Scientist: The target is ATP synthase subunit delta from a Flavobacteriaceae bacterium.

Target sequence: MKNNLAALRYSKALINFSENKKASKKIYEEMKVISNFFSQNKKALNLFSNPVILISKKKKLIFKLLKNTSKETTRLIDLLEKNKRLYMIRDISLNYINLYKSKKGISNAKITTAVKLSKELEIKVMEKLKNIHKGEIKILNVIDPKIIGGFIINFKGLQYDASVKNQFKLLKSQIVT

Starting minibinder sequence: SLKKAKKIIKKLIKLLKKYNPELAKEVEEIYDFIISLGKGEKSDKVEKELIKEVKEIFKDFNINYEEVLKIVQ

Co-folded model of the target and the binder:
């Protein structure tokens, strides 16, 4: 449990420094190789936990798995070796994979319109949504003539209702008897 | 600045080695990693990330970062 927090800190730092670079995908693939190695080889977990095994040998094994290792992952492995924490490499790889998927996860934006969504409106909505969300956005157009006109956007639990139906509702609330 | 942040965090580590060695270890290790990752990056990005992670470590230890900071300044 205590090592989980430390492993998470390393993974957070790693993704934050790679986020605006093409390197984040390469690091993701490297972390998948590490994670898969440990999931398919229970003896590897015992090997990395065994203090009798030289830490330099553990480091050489990881570099052999990765082949052309990114500079960021190399710096991670070198630091873990220096600090005698190379046993954390599995947990770090799992945390990075989850953080990467979370940041690269497709966020769905539902756009409800009375008629088929125009390309011009789709582009304008996409530009606004990208100010809120840095990952990929998938637009799902739902056609509902009952809104009469305009549009409704549902994104990340928030709703923006610019439908003609809602404008009629607001007008009716202003007519008091 | 990054230079000032480095100096302050090194003073924090030195103080903490006497009073909370476990916290000092975690701060020193993340400091080394972030400085290594930040080679070739803009200094304000490295500074921002460094301070953010150090504060999170203090929070995980239930220790008030700002109060300890007053001691070393």
């Amino acid at each position: 449990m205590k090592n989980n927090l430390a492993a998470l800190r390393y993974s957070k730092a790693l993704i934050n420094f790679s986020e605006n670079k093409k390197a984040s995908k390469k690091i993701y693939e490297e972390m998948k190789v590490i994670s898969n190695f440990f999931s398919q080889n229970k003896k590897a977990l015992n090997l990395f936990s065994n203090p009798v095994i030289l830490i330099s040998k553990k480091k050489k094994l990881i570099f052999k798995l990765l082949k052309n290792t990114s500079k960021e992952t190399t710096r991670l492995i070198d630091l873990l070796e220096k600090n005698k924490r190379l046993y954390m490499i599995r947990d770090i790889s799992l945390n990075y994979i989850n953080l990467y998927k979370s940041k690269k996860g497709i966020s769905n934006a539902k756009i409800t319109t009375a008629v088929k969504l125009s390309k011009e409106l789709e582009i304008k909505v996409m530009e606004k949504l990208k100010n809120i969300h840095k990952g990929e956005i998938k637009i799902l157009n739902v056609i509902d003539p009952k809104i009469i006109g305009g549009f409704i956007i549902n994104f990340k639990g928030l709703q923006y209702d610019a439908s003609v139906k809602n404008q009629f509702k607001l007008l009716k609330s202003q007519i008091v008897t | 600045s990054l230079k000032k942040a480095k100096k302050i965090i090194k003073k924090l580590i030195k103080l903490l080695k006497k009073y909370n060695p476990e916290l000092a270890k975690e701060v020193e290790e993340i400091y080394d990693f972030i400085i290594s990752l930040g080679k070739g990056e803009k200094s304000d990005k490295v500074e921002k990330e460094l301070i953010k992670e150090v504060k999170e470590i203090f929070k995980d230890f239930n220790i008030n970062y700002e109060e300890v900071l007053k001691i070393v300044q």

Colleague: All structures and binding changes here are computed predictions, not laboratory measurements.

Scientist: What is the expected affinity change for the K45F candidate?

Colleague: A large predicted increase, so it becomes the baseline. Lys45, in the binder's third helix, lies against target Phe17, and Phe45 keeps that contact. An aromatic ring probably makes a better partner for Phe17 than a flexible, charged chain.

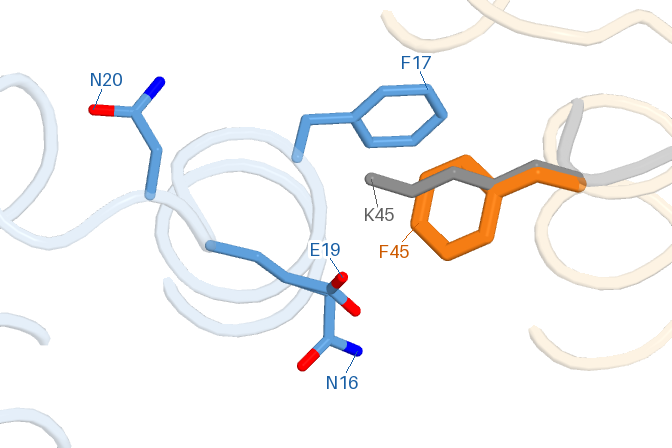
K45F beside target Asn16, Phe17, Glu19 and Asn20, with the old side chain gray, the new one orange and target residues blue. The close-ups each come from a single predicted structure, whose polar contacts are dashed; some don't hold up in repeat predictions, and the text doesn't count them.

Scientist: Does E53H make the binder less effective?

Colleague: No, it is predicted to be more effective, and His53 is carried forward. Glu53, also in the third helix, only grazes target Arg9, Lys12 and Ala13. Histidine settles against Lys12 and Ala13, so its ring may fill that space better than the acid does.

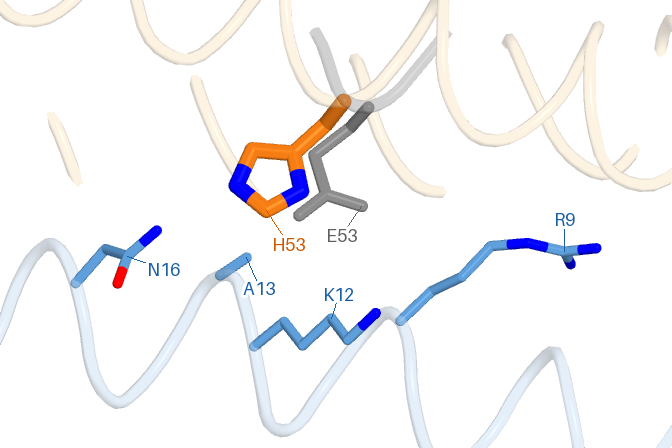
E53H with target Arg9, Lys12, Ala13 and Asn16.

Scientist: Is I34V+I57V better than the baseline, worse or the same?

Colleague: Better, by prediction, and both replacements stay. Each removes one carbon while keeping its partner: target Phe17 for position 34 in the second helix, and target Arg9 for position 57 in the third. Binder Glu56 gains contact with Arg9 and a salt bridge to target Lys12, while binder Glu29 stops resting on target Arg85. Smaller side chains may let the helices sit more comfortably, but neither replacement can be credited alone.

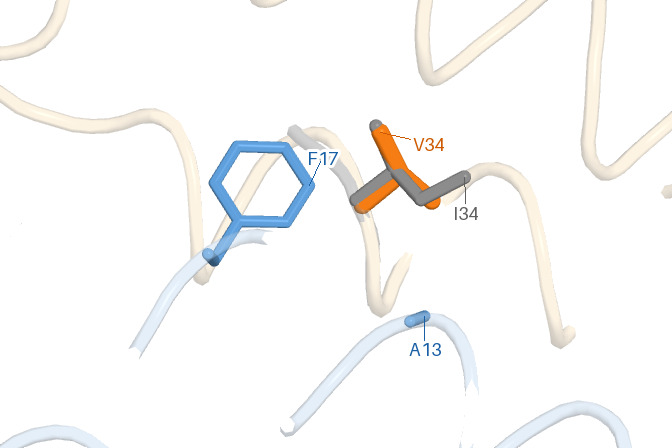
I34V with target Ala13 and Phe17.

Scientist: Should I worry that D32E+L37F might wreck binding?

Colleague: Yes, binding is predicted to worsen greatly, so the baseline stands. Both sit in the second helix. Glu32 keeps the salt bridge that Asp32 makes to target Lys82, and adds contact with Leu79 and a hydrogen bond to Asn83. Leu37 nestles among target Ala13, Leu14, Phe17 and Glu72, whereas Phe37 leaves Ala13 and reaches Arg75 and Leu76. Binder Glu56 also loses Arg9. The ring may fit poorly despite the added contacts, though either replacement could be responsible.

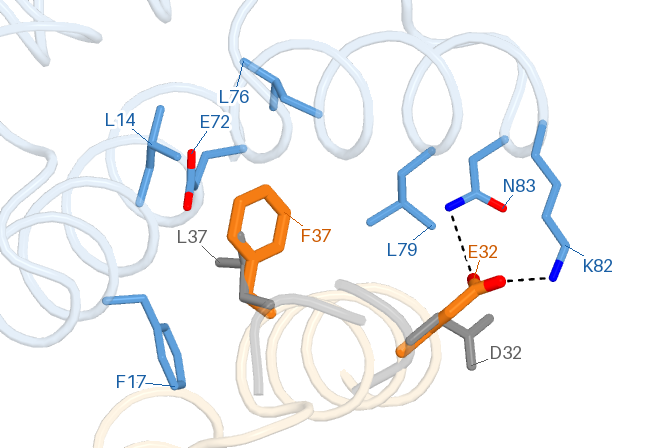
D32E+L37F with target Leu14, Phe17, Glu72, Leu76, Leu79, Lys82 and Asn83.

Scientist: Does I30M+E67K bind more tightly or more loosely than the baseline?

Colleague: More tightly, in the prediction, and the pair joins the baseline. Met30, in the second helix, lies against target Arg9 and Tyr10 just as Ile30 does. Position 67, in the fourth helix, has no lasting target contact with either charge. The contacts don't explain the gain. Flexible methionine may fit more snugly, but an indirect effect of Lys67 is also possible.

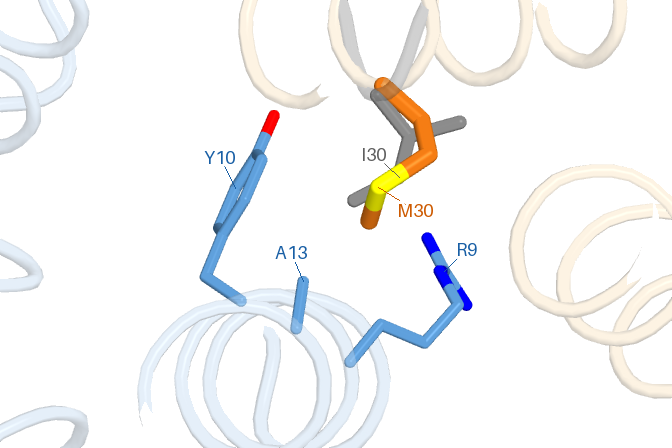
I30M with target Arg9, Tyr10 and Ala13.

Scientist: Does M30I+L37K reduce binding?

Colleague: Yes, the predicted reduction is large, and the pair is dropped. The binder can no longer be placed reliably on the target, so there are no new contacts to describe. Isoleucine at 30 is compatible with binding in earlier designs, which casts suspicion on Lys37. It would put a charge where leucine meets the nonpolar target residues Ala13, Leu14 and Phe17.

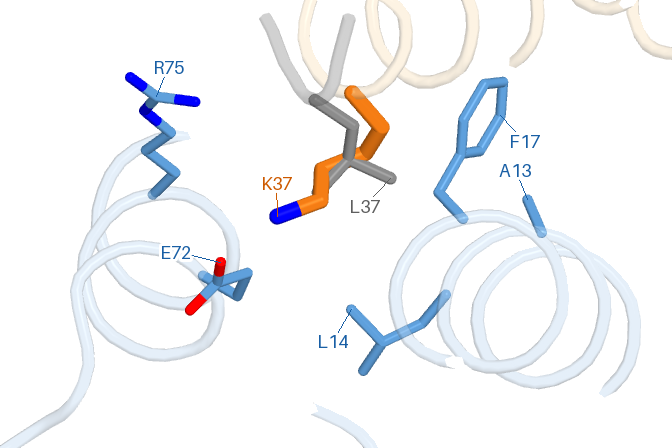
L37K with target Ala13, Leu14, Phe17, Glu72 and Arg75.

Scientist: What affinity change is expected from M30I+E41K?

Colleague: A predicted decrease, so neither is kept. Ile30 touches target Arg9 but misses Tyr10. Glu41, in the loop between the second and third helices, rests on target Phe17, hydrogen bonds to Asn20 and forms a salt bridge with Lys21. Lys41 retains Phe17 but pairs with target Glu19 instead, and comes near the like charge of Arg75. Binder Leu37 loses its backbone hydrogen bond to Lys21 and Phe45 loses Asn20, although His53 gains a hydrogen bond to target Asn16. Both sites could contribute.

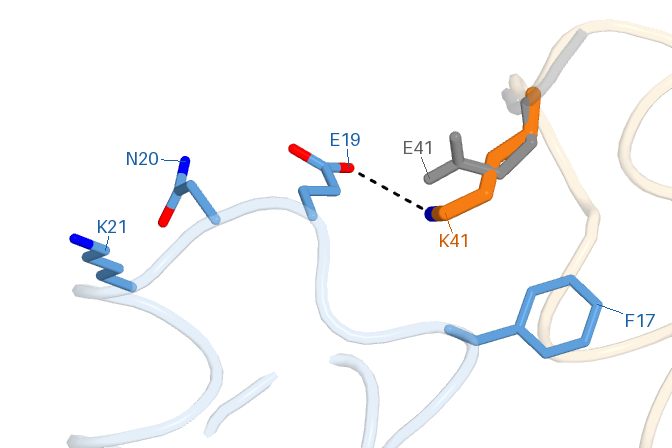
E41K with target Phe17, Glu19, Asn20 and Lys21.

Scientist: Does E56Y leave the binder less effective?

Colleague: No, it is predicted to be about equally effective, and the baseline keeps Glu56. That third-helix glutamate lies against target Arg9 and forms a salt bridge with Lys12. Tyrosine gives up both and simply rests on Lys12. Either the new packing compensates or that salt bridge is worth little.

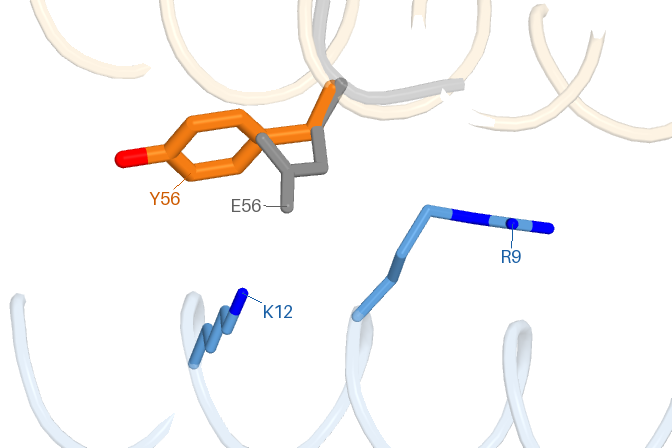
E56Y with target Arg9 and Lys12.

Scientist: How does L37F+F45Y compare with the baseline: better, worse or the same?

Colleague: Worse, as modelled, so it is set aside. Phe37 again loses target Ala13, this time adding Arg75, Leu76 and Leu79. Tyr45 keeps the contacts of Phe45 with target Phe17 and Asn20, and adds a hydrogen bond to the backbone of Asn16. Both candidates with Phe37 fall behind, which suggests the site suits leucine's shape, though neither isolates that replacement.

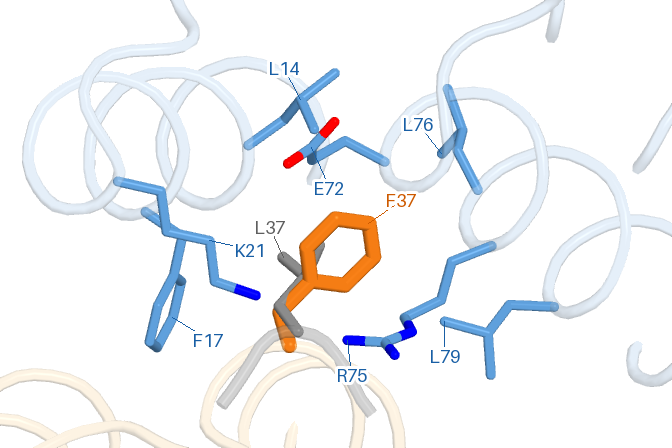
L37F with target Leu14, Phe17, Lys21, Glu72, Arg75, Leu76 and Leu79.

Scientist: I'm worried E26L might wreck binding. Should I be?

Colleague: Binding is predicted to worsen, yes, and Glu26 stays. From the second helix, it forms salt bridges with both target Arg9 and Arg85. Leucine trades those for contact with target Ala6. Binder Glu29 and Asp32 pick up some packing, while Glu56 loses its salt bridge to target Lys12. A spot between two arginines seems to favor a negative charge.

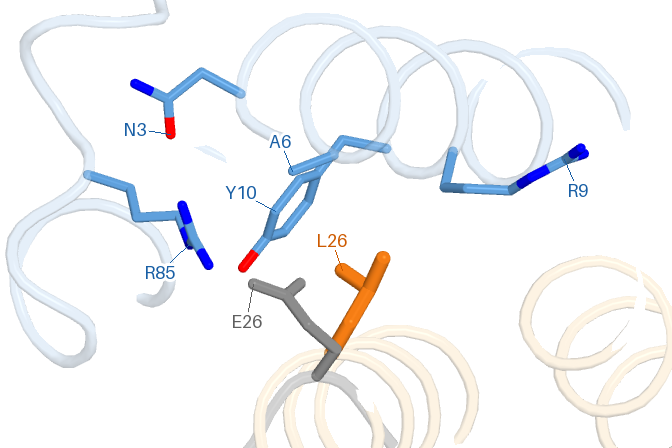
E26L with target Asn3, Ala6, Arg9, Tyr10 and Arg85.

Scientist: Is binding tighter or looser with E41H+V57D?

Colleague: Far looser, by prediction, and the baseline is unchanged. His41 touches target Phe17 and Glu19 and hydrogen bonds to the Phe17 backbone, but gives up Asn20 and Lys21. Asp57 stays against target Arg9 and adds a salt bridge. Meanwhile binder Leu37 loses its bond to Lys21, Phe45 loses Asn20 and Glu56 loses Arg9. The loop may have shifted, or an acid may be costly where valine sits; the pair doesn't separate these possibilities.

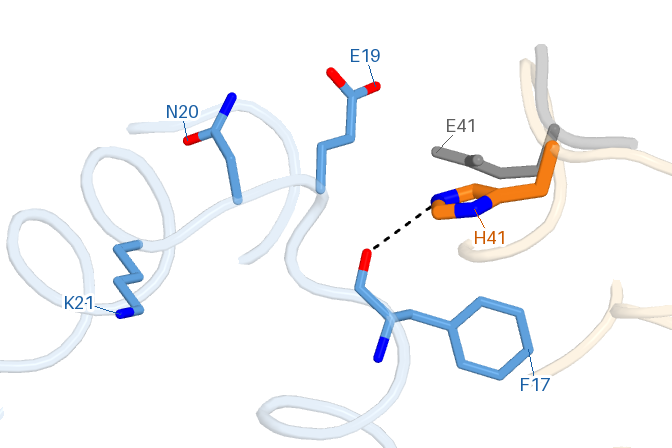
E41H with target Phe17, Glu19, Asn20 and Lys21.

Scientist: Does M30V reduce binding?

Colleague: Yes, predicted binding drops sharply, so Met30 remains. Methionine covers target Arg9 and Tyr10, whereas valine hardly reaches Arg9 and misses Tyr10. Binder Glu56 also loses Arg9, though Glu29 gains packing on target Arg85. This single replacement suggests that position 30 needs reach as well as nonpolar character, with isoleucine workable and valine too short.

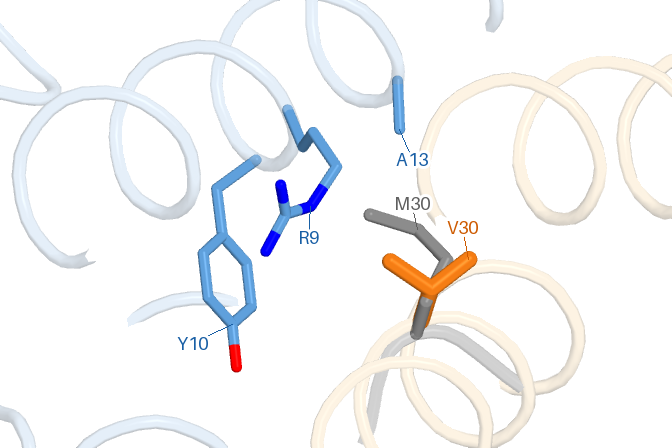
M30V with target Arg9, Tyr10 and Ala13.

Scientist: What is the expected change in affinity with E26D+E41M?

Colleague: A predicted decrease, and neither is adopted. Asp26 preserves the salt bridges to target Arg9 and Arg85. Met41 lies on target Phe17 and Glu19, abandoning Asn20 and Lys21. Once more binder Leu37 loses its bond to Lys21 and Phe45 loses Asn20. Binder Glu49 also loses packing on target Asn16, while His53 gains a hydrogen bond there and Glu29 gains packing on Arg85. The recurring losses point toward position 41, but the shorter acid at 26 could matter too.

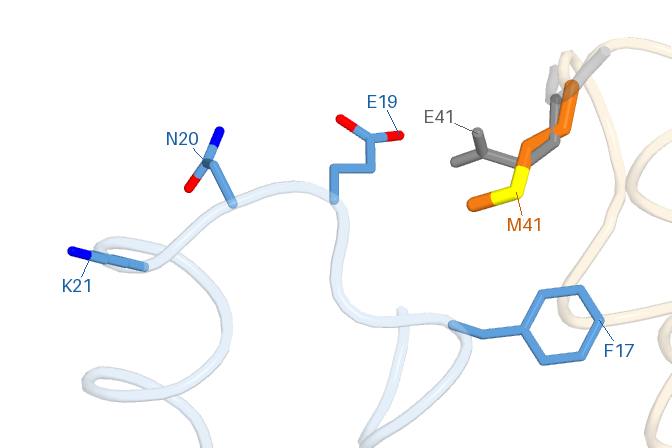
E41M with target Phe17, Glu19, Asn20 and Lys21.

Scientist: Does E28Q+E41S make the binder less effective?

Colleague: No, predicted binding is about the same, and the baseline is retained. Position 28, in the second helix, makes no stable target contact either way. Ser41 keeps only the hydrogen bond to target Asn20, while binder Lys39 gains a backbone hydrogen bond to Lys21 and contact with Arg75. So the Glu41 salt bridge looks dispensable. Glutamate and serine both bond to Asn20, whereas lysine, histidine and methionine turn toward Glu19, which may be the distinction that matters.

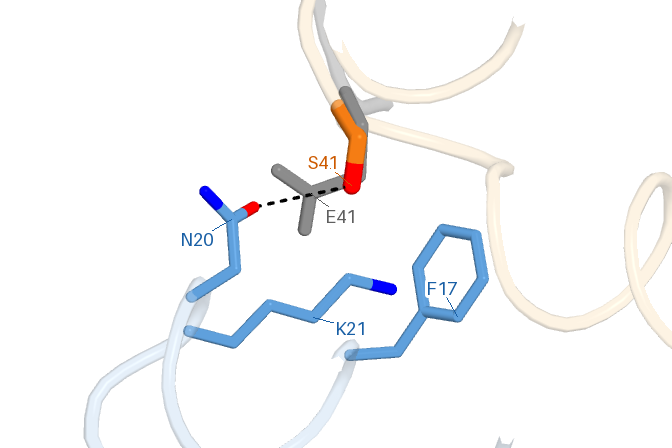
E41S with target Phe17, Asn20 and Lys21.

Scientist: Is L37D better, worse or the same?

Colleague: Far worse, in the prediction, so Leu37 stays. Aspartate keeps target Phe17 and the backbone bond to Lys21, but loses Ala13, Leu14 and Glu72. Binder Glu41 loses its salt bridge to Lys21, and a new contact between binder Glu22 and target Lys2 doesn't make up the difference. A short acid probably leaves the nonpolar patch unfilled while bringing a like charge toward Glu72.

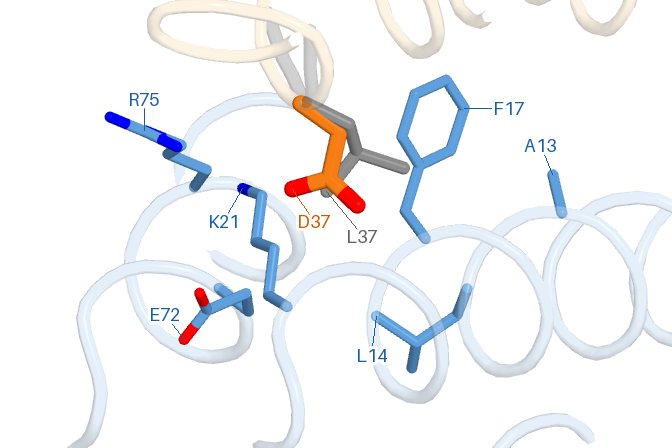
L37D with target Ala13, Leu14, Phe17, Lys21, Glu72 and Arg75.

Scientist: Which design comes out best overall?

Colleague: The one carrying I30M+I34V+K45F+E53H+I57V+E67K. It is predicted to bind far better than the starting design, with a confidently modelled interface.

Final sequence: SLKKAKKIIKKLIKLLKKYNPELAKEVEEMYDFVISLGKGEKSDFVEKELIKHVKEVFKDFNINYEKVLKIVQ

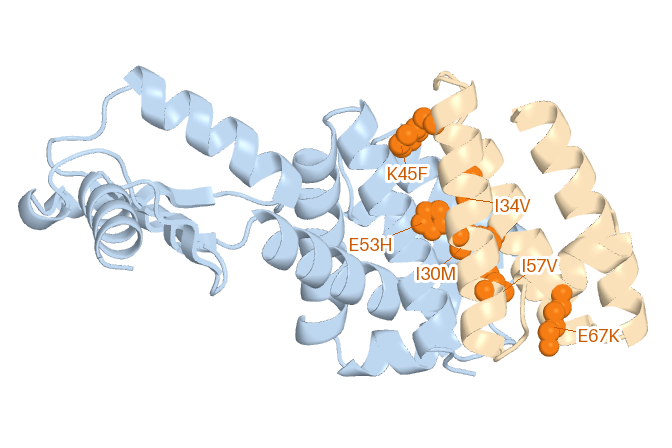
The final complex, with the target pale blue, the binder pale orange and side chains that differ from the start shown as orange spheres.

Scientist: So what does this target want from a binder?

Colleague: The predictions favor a well-fitted nonpolar center. Target Phe17 is met by binder Val34, Leu37 and Phe45, and that aromatic ring at 45 gives the largest predicted single gain. Position 30 suits a long nonpolar side chain that reaches target Arg9 and Tyr10, and His53 sits well against Lys12 and Ala13. Binder Phe33 spans target Tyr10, Ala13, Leu76 and Leu79, though no candidate varies it.

Around that center, the predictions favor an acid at binder position 26, facing target Arg9 and Arg85. Binder Glu29, Asp32 and Asp60 add salt bridges to Arg85, Lys82 and Arg9 respectively, with their individual worth unknown. Position 41 seems to want a hydrogen bond to target Asn20, from glutamate or serine, while position 56 accepts glutamate or tyrosine.

The predictions argue against a charge at 37, valine at 30 and leucine at 26. Less certainly, because these only appear in pairs, they disfavor an aromatic ring at 37, an acid at 57 and side chains at 41 that turn toward target Glu19. Extra contacts alone are a poor guide, since several candidates add them and still lose predicted affinity.